# Changes to a nanobody against a DHHA1 domain-containing protein

The target is a DHHA1 domain-containing protein from Eubacteriales.

Target sequence: MALLAVKFNDKINLVFACSKNLKDINMGVLLKDAINLIDGKGGGSKVLAQGGGKNNGNLEATLDYAFMKIEKTL

Starting nanobody, numbered sequentially along the chain: QVQLVESGGGLVQAGGSLRLSCAASGFTGPIVHMYWYRQAPGKEREWVAAIYGSEGTPRYADSVKGRFTISRDNAKNTVYLQMNSLKPEDTAVYYCNVNVKYSADRYRNYWGQGTQVTVSA

Structure prediction before any mutation:
Amino acid sequence: MALLAVKFNDKINLVFACSKNLKDINMGVLLKDAINLIDGKGGGSKVLAQGGGKNNGNLEATLDYAFMKIEKTL
Amino acid sequence: QVQLVESGGGLVQAGGSLRLSCAASGFTGPIVHMYWYRQAPGKEREWVAAIYGSEGTPRYADSVKGRFTISRDNAKNTVYLQMNSLKPEDTAVYYCNVNVKYSADRYRNYWGQGTQVTVSA
């Protein structure tokens, strides 16, 4: 499982990925939920999602939120 | 107009306590998440704590776990940060941030102007 982020000037890009054997986790749903924290948009499949948003200072909180949601699922 | 007013900062000796408050007003939609961040001189702003959702799920950065407690009062649109066992490394300007839902899939983050916390050895 990977929750990746790249800061680029005033933007943040996210890539969320997992193996397909994690049946209860959907990266597309997770990313759509989390991307709001950086004022962004995105989506993808169950195993791979991506999106972009603003470098508004919320990256660490965005990743923490995503980890928290995964922890509740597992 | 949207306003976030931080208070409760000050000078305190190491091992001491402070309680920060941030009162939010002027929003046209519900506040979803509330946060505390801090910025020390010469460093990037870093996340300290979050309280997610109206039900109030608290989360913390590793550097403050067990020492800081975040809470929210939904009736007052206010977030608090209780800071115990303060260390000189906690010296920073502390900012509150709120995430507001203003339409079905549209959100906005608002920042306060900050309150100084100085922890002396």

All structures and binding effects here are computed, and confirming them would take experiments.

## A104G

Binder A104, in the CDR3 loop, has no lasting contact with the target. What happens when glycine replaces it?

Prediction: The candidate is about level with the starting design, which remains the reference, meaning the best design so far. G104 also makes no steady contact, so the missing methyl group probably contributes little to the interface.

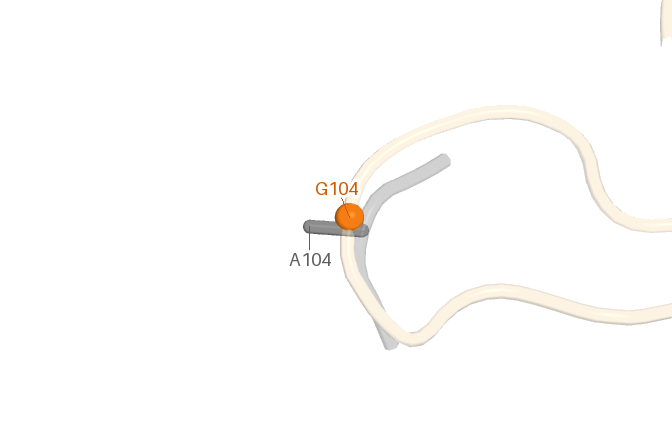
A104G with the old binder overlaid on the new pose, old residue in gray and new in orange; target residues, blue in close-ups, are too distant to appear. In every panel, a dashed line is a polar contact in that particular model; a bond that most other predictions lack is treated as absent in the text.

## Y52S

In CDR2, binder Y52 hydrogen-bonds to target D64 and the backbone of target A61, and rests against target Y65 and M68. Can serine, with its own hydroxyl, stand in?

Prediction: The candidate is expected to bind more weakly than the reference, and no reliable bound arrangement emerges. Serine is probably too short to place its hydroxyl where tyrosine does, and it has no ring to lay against the target helix.

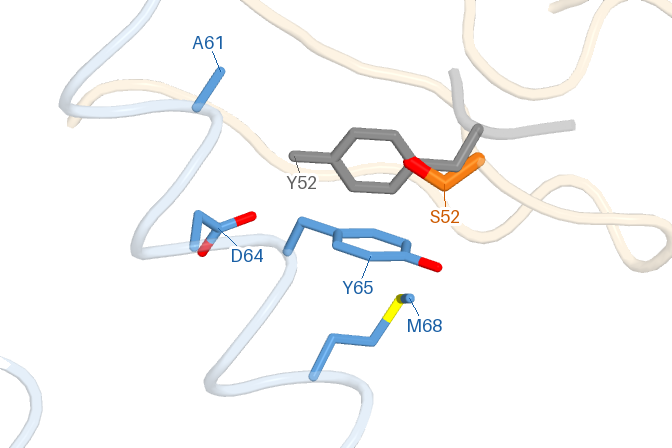
Y52S beside target A61, D64, Y65 and M68.

## R59Y

Binder R59, also in CDR2, forms salt bridges with target D64 and E71 while lying against D64 and M68. How does tyrosine fare here?

Prediction: The change is predicted to destabilize the complex, so R59 stays. The model leaves the new contacts uncertain, but a neutral ring cannot form salt bridges with the acidic side chains, which is a likely cause.

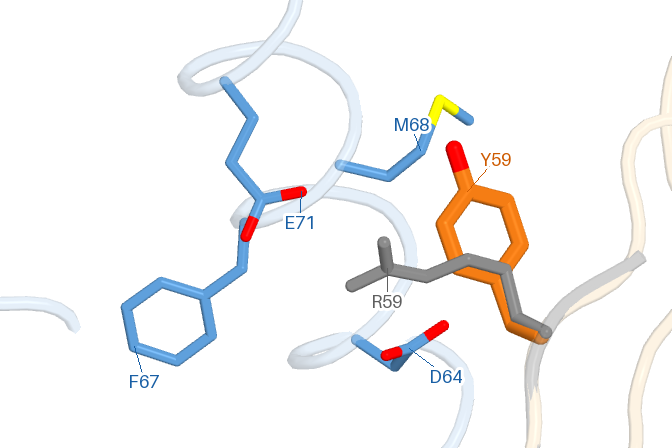
R59Y overlaid on the reference pose, with target D64, F67, M68 and E71.

## R59F

What if phenylalanine takes over from binder R59, next to target D64, M68 and E71?

Prediction: This candidate is inferior by the score and cannot be placed on the target with confidence. A nonpolar ring might suit methionine, but that apparently does not make up for leaving the neighboring carboxylates without a positive partner.

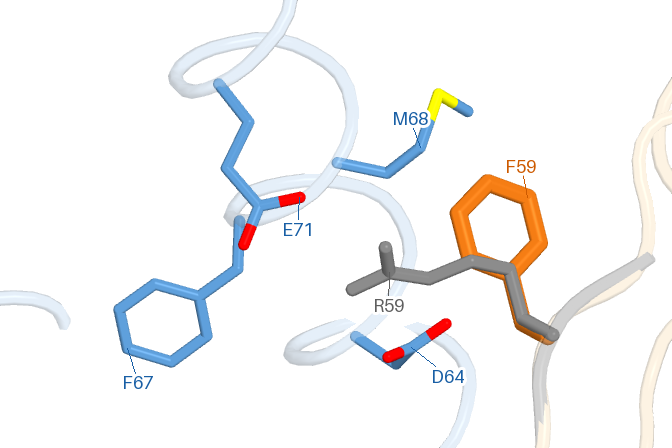
R59F superimposed on the reference pose near target D64, F67, M68 and E71.

## N99L

Binder N99, in CDR3, only grazes target N36 and L37. What does leucine, similar in size but nonpolar, do there?

Prediction: Computed binding is essentially unchanged, and the reference keeps N99. L99 settles against target N36, but the added contact brings no evident benefit, perhaps because a hydrocarbon gains little beside a polar amide.

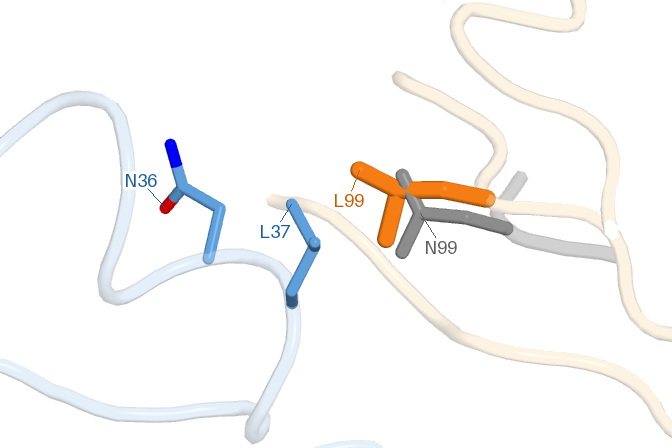
N99L with target N36 and L37.

## N109D

In CDR3, binder N109 hydrogen-bonds to target D39, N58 and the backbone of L37. What follows from turning its amide into a carboxylate?

Prediction: The candidate is predicted to bind more weakly and is set aside, with its binding geometry unresolved. Aspartate keeps the shape of asparagine, but its side chain cannot donate hydrogen bonds, and its negative charge may repel target D39.

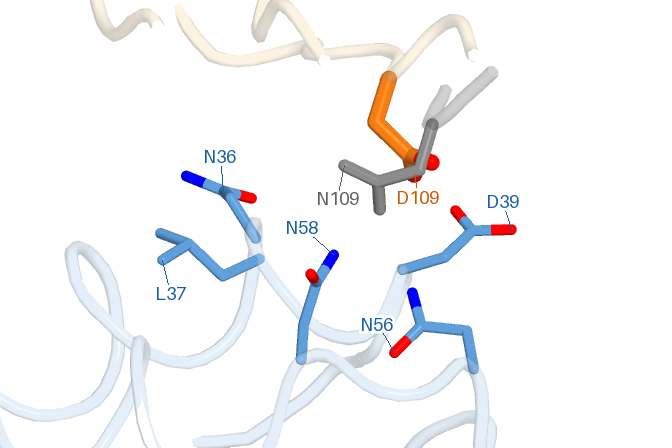
N109D among target N36, L37, D39, N56 and N58.

## R59P

Binder R59 reaches along target M68 and pairs with target D64 and E71. How does compact, rigid proline compare?

Prediction: Proline is predicted to destabilize the complex, and the reference stands. There is no dependable model of its contacts. Losing the charge and reach of arginine could be enough, though proline may also strain the local backbone.

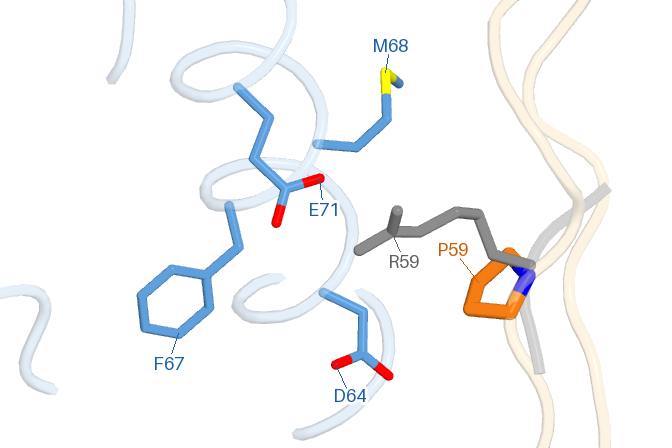
R59P facing target D64, F67, M68 and E71.

## Y52R

Binder Y52 hydrogen-bonds to the acidic target D64 and also meets target A61, Y65 and M68. What does a positive charge at this position bring?

Prediction: The candidate is expected to bind far more weakly, so Y52 stays. No convincing pose is found. Although arginine could pair with D64 in principle, its flexible, charged side chain probably cannot reproduce the fit of the tyrosine ring and hydroxyl.

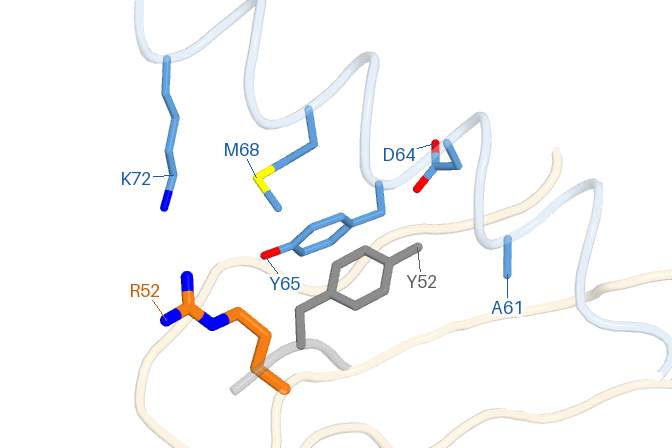
Y52R overlaid on the reference pose, with target A61, D64, Y65, M68 and K72.

## Y52M

The ring of binder Y52 lies against target Y65 and M68. Can methionine fill that role?

Prediction: The candidate is inferior to the reference by the score, and its placement is uncertain. Methionine offers nonpolar surface, but it likely gives up both the flat packing face and the hydrogen bonds to target A61 and D64.

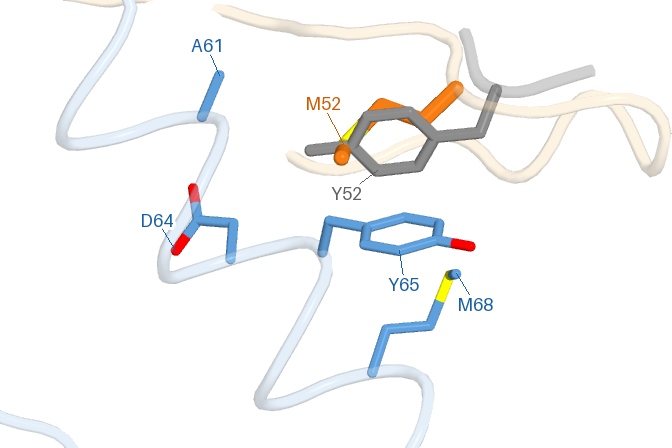
Y52M next to target A61, D64, Y65 and M68.

## Y52W

Would the larger aromatic ring of tryptophan suit the site that binder Y52 occupies among target A61, D64, Y65 and M68?

Prediction: Weaker binding is predicted, and the change is dropped. The model does not settle on a trustworthy complex. Aromatic character alone seems insufficient, since the indole is bulkier and holds its hydrogen-bond donor in a different place.

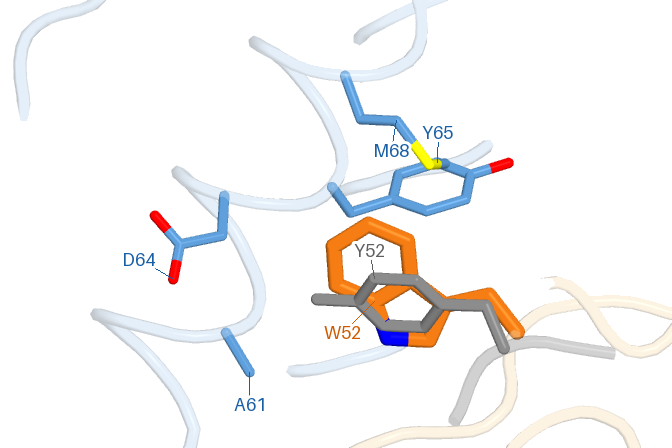
Y52W alongside target A61, D64, Y65 and M68.

## Y107W

Binder Y107, in CDR3, leans on target N36. What is the effect of tryptophan here?

Prediction: The candidate is predicted to bind more tightly and becomes the reference. W107 still leans on N36, while binder N109 loses its hydrogen bond to the backbone of target L37. The broader ring may cover N36 more fully, although the contacts alone do not explain the gain.

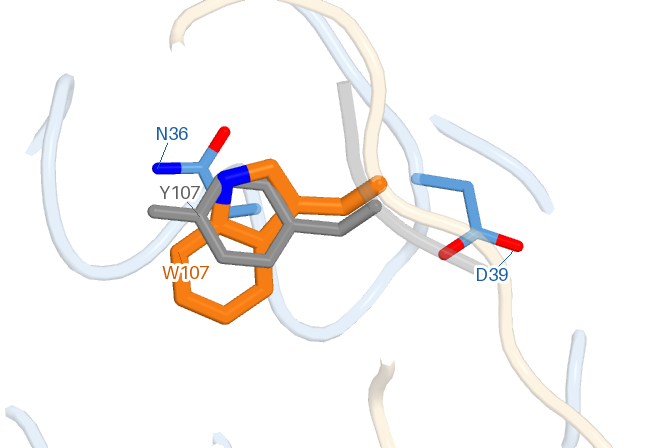
Y107W near target N36 and D39.

## Y52L

With W107 in place, can leucine substitute for binder Y52, which hydrogen-bonds to target A61 and D64 and nestles against Y65 and M68?

Prediction: The change is predicted to destabilize the complex greatly, and the Y107W design remains the reference. Leucine's contacts cannot be assigned reliably. It is shorter, branched and without a hydroxyl, which again suggests that this site needs more than hydrophobic bulk.

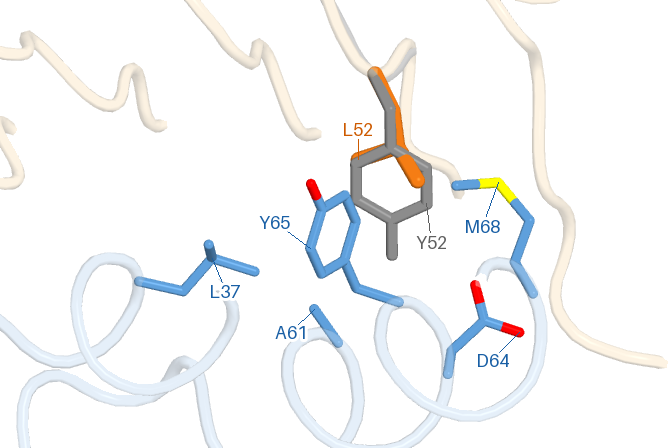
Y52L superimposed on the reference pose, with target L37, A61, D64, Y65 and M68.

## R59I

What happens when isoleucine replaces binder R59, the salt-bridge partner of target D64 and E71 and a neighbor of target M68?

Prediction: The candidate is far inferior by the score and is not kept. Its bound position is in doubt. Like the other replacements here, isoleucine removes the positive charge, and its short, branched shape may also sacrifice packing against M68.

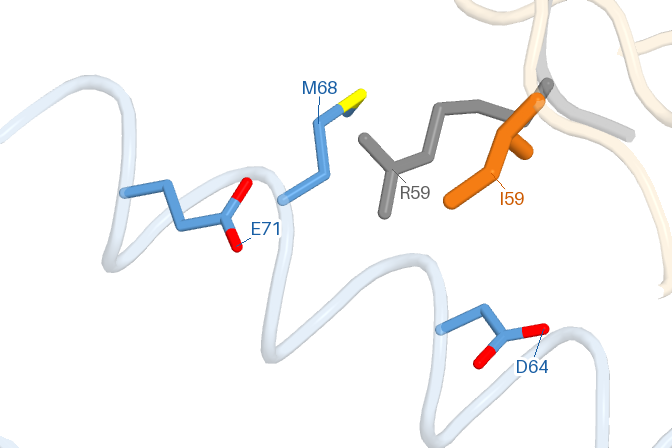
R59I opposite target D64, M68 and E71.

## N109T

In the current reference, binder N109 hydrogen-bonds through its backbone to target D39 and sits against target N56. How does threonine do?

Prediction: The change is predicted to stabilize the complex and joins Y107W in the reference. T109 keeps those contacts and adds side-chain hydrogen bonds to D39 and N56. Its neutral hydroxyl can both donate and accept, which probably suits this polar target loop better than the charge of aspartate. The gain comes even though binder R108 now lies near the similarly charged target K54.

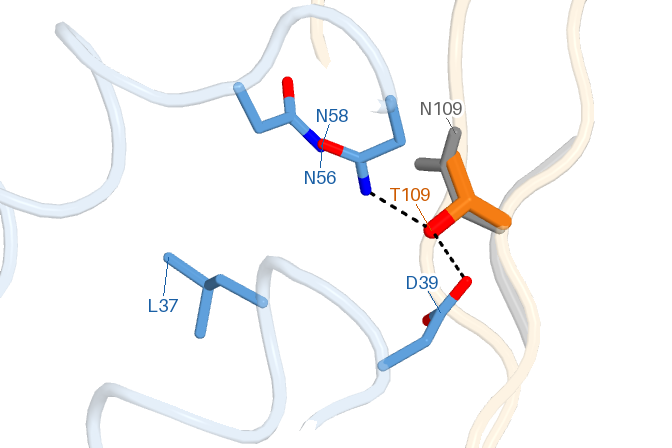
N109T with target L37, D39, N56 and N58.

## N97G

Binder N97, at the start of CDR3, hydrogen-bonds to target N58. What comes of removing its side chain?

Prediction: The candidate is superior by the score, so N97G is carried forward with Y107W + N109T. G97 has no persistent target contact. However, binder Y35 now hydrogen-bonds to and presses against target N58, and binder Y37 gains a hydrogen bond to the backbone of target A61. The vacated space plausibly lets the target sit closer to these tyrosines.

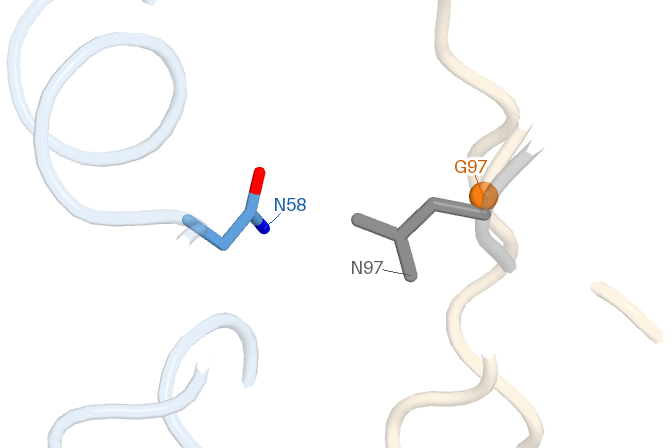
N97G beside target N58.

## N99G

Binder N99 now rests against target L37 and hydrogen-bonds to its backbone. What does glycine do at this CDR3 position?

Prediction: The candidate is predicted to bind much more weakly, and N99 is retained. No well-defined complex is obtained. Glycine removes the side chain that meets L37 and may loosen CDR3. Since leucine is tolerated in the starting design, side-chain bulk or backbone restraint may matter more than the amide itself, though the two backgrounds differ.

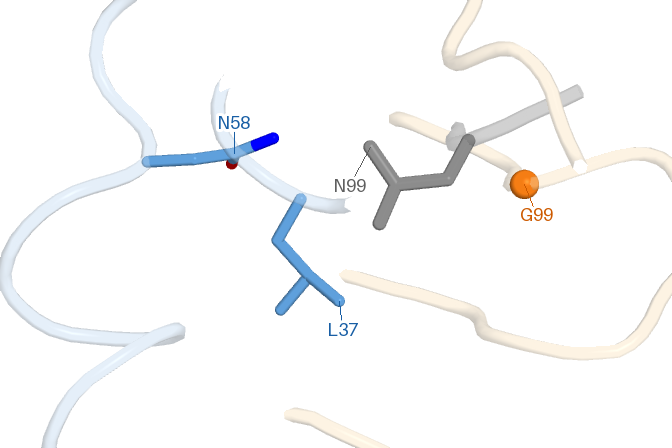
N99G near target L37 and N58.

## N97G + Y107W + N109T

The best design overall carries these three CDR3 changes and is far superior to the starting nanobody by the score.

Final sequence: QVQLVESGGGLVQAGGSLRLSCAASGFTGPIVHMYWYRQAPGKEREWVAAIYGSEGTPRYADSVKGRFTISRDNAKNTVYLQMNSLKPEDTAVYYCGVNVKYSADRWRTYWGQGTQVTVSA

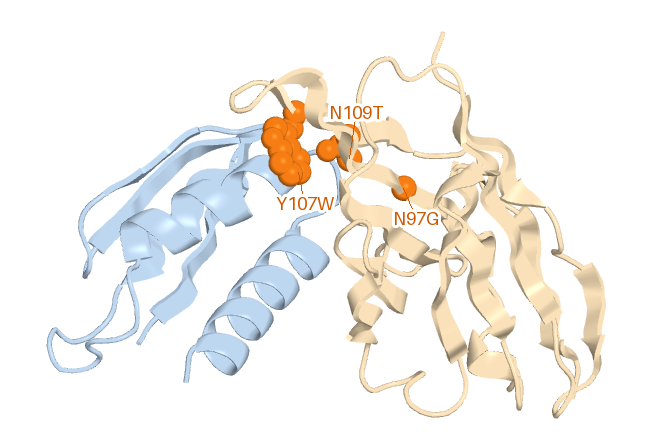
The whole final complex, with the target pale blue, the binder pale orange and the changed residues of N97G + Y107W + N109T as orange spheres.

What does this target want from a binder?

In the confidently modelled final interface, CDR2 grips the target helix running through D64, Y65, M68 and E71. The predictions favor tyrosine at binder position 52, combining ring packing with hydrogen bonds, and arginine at 59, combining reach with positive charge. Binder H33, Y35, Y37, W47 and W111 supply a surrounding aromatic surface, although no candidate tests them.

In CDR3, the predictions favor tryptophan at 107 against target N36 and a small, neutral hydrogen-bonding side chain, threonine, at 109 beside target D39 and N56. They also favor glycine at 97, apparently to make room for the binder's tyrosines to engage target N58 and A61.

They argue against small, aliphatic, charged or oversized replacements for binder Y52, uncharged replacements for R59, aspartate at 109 and glycine at 99.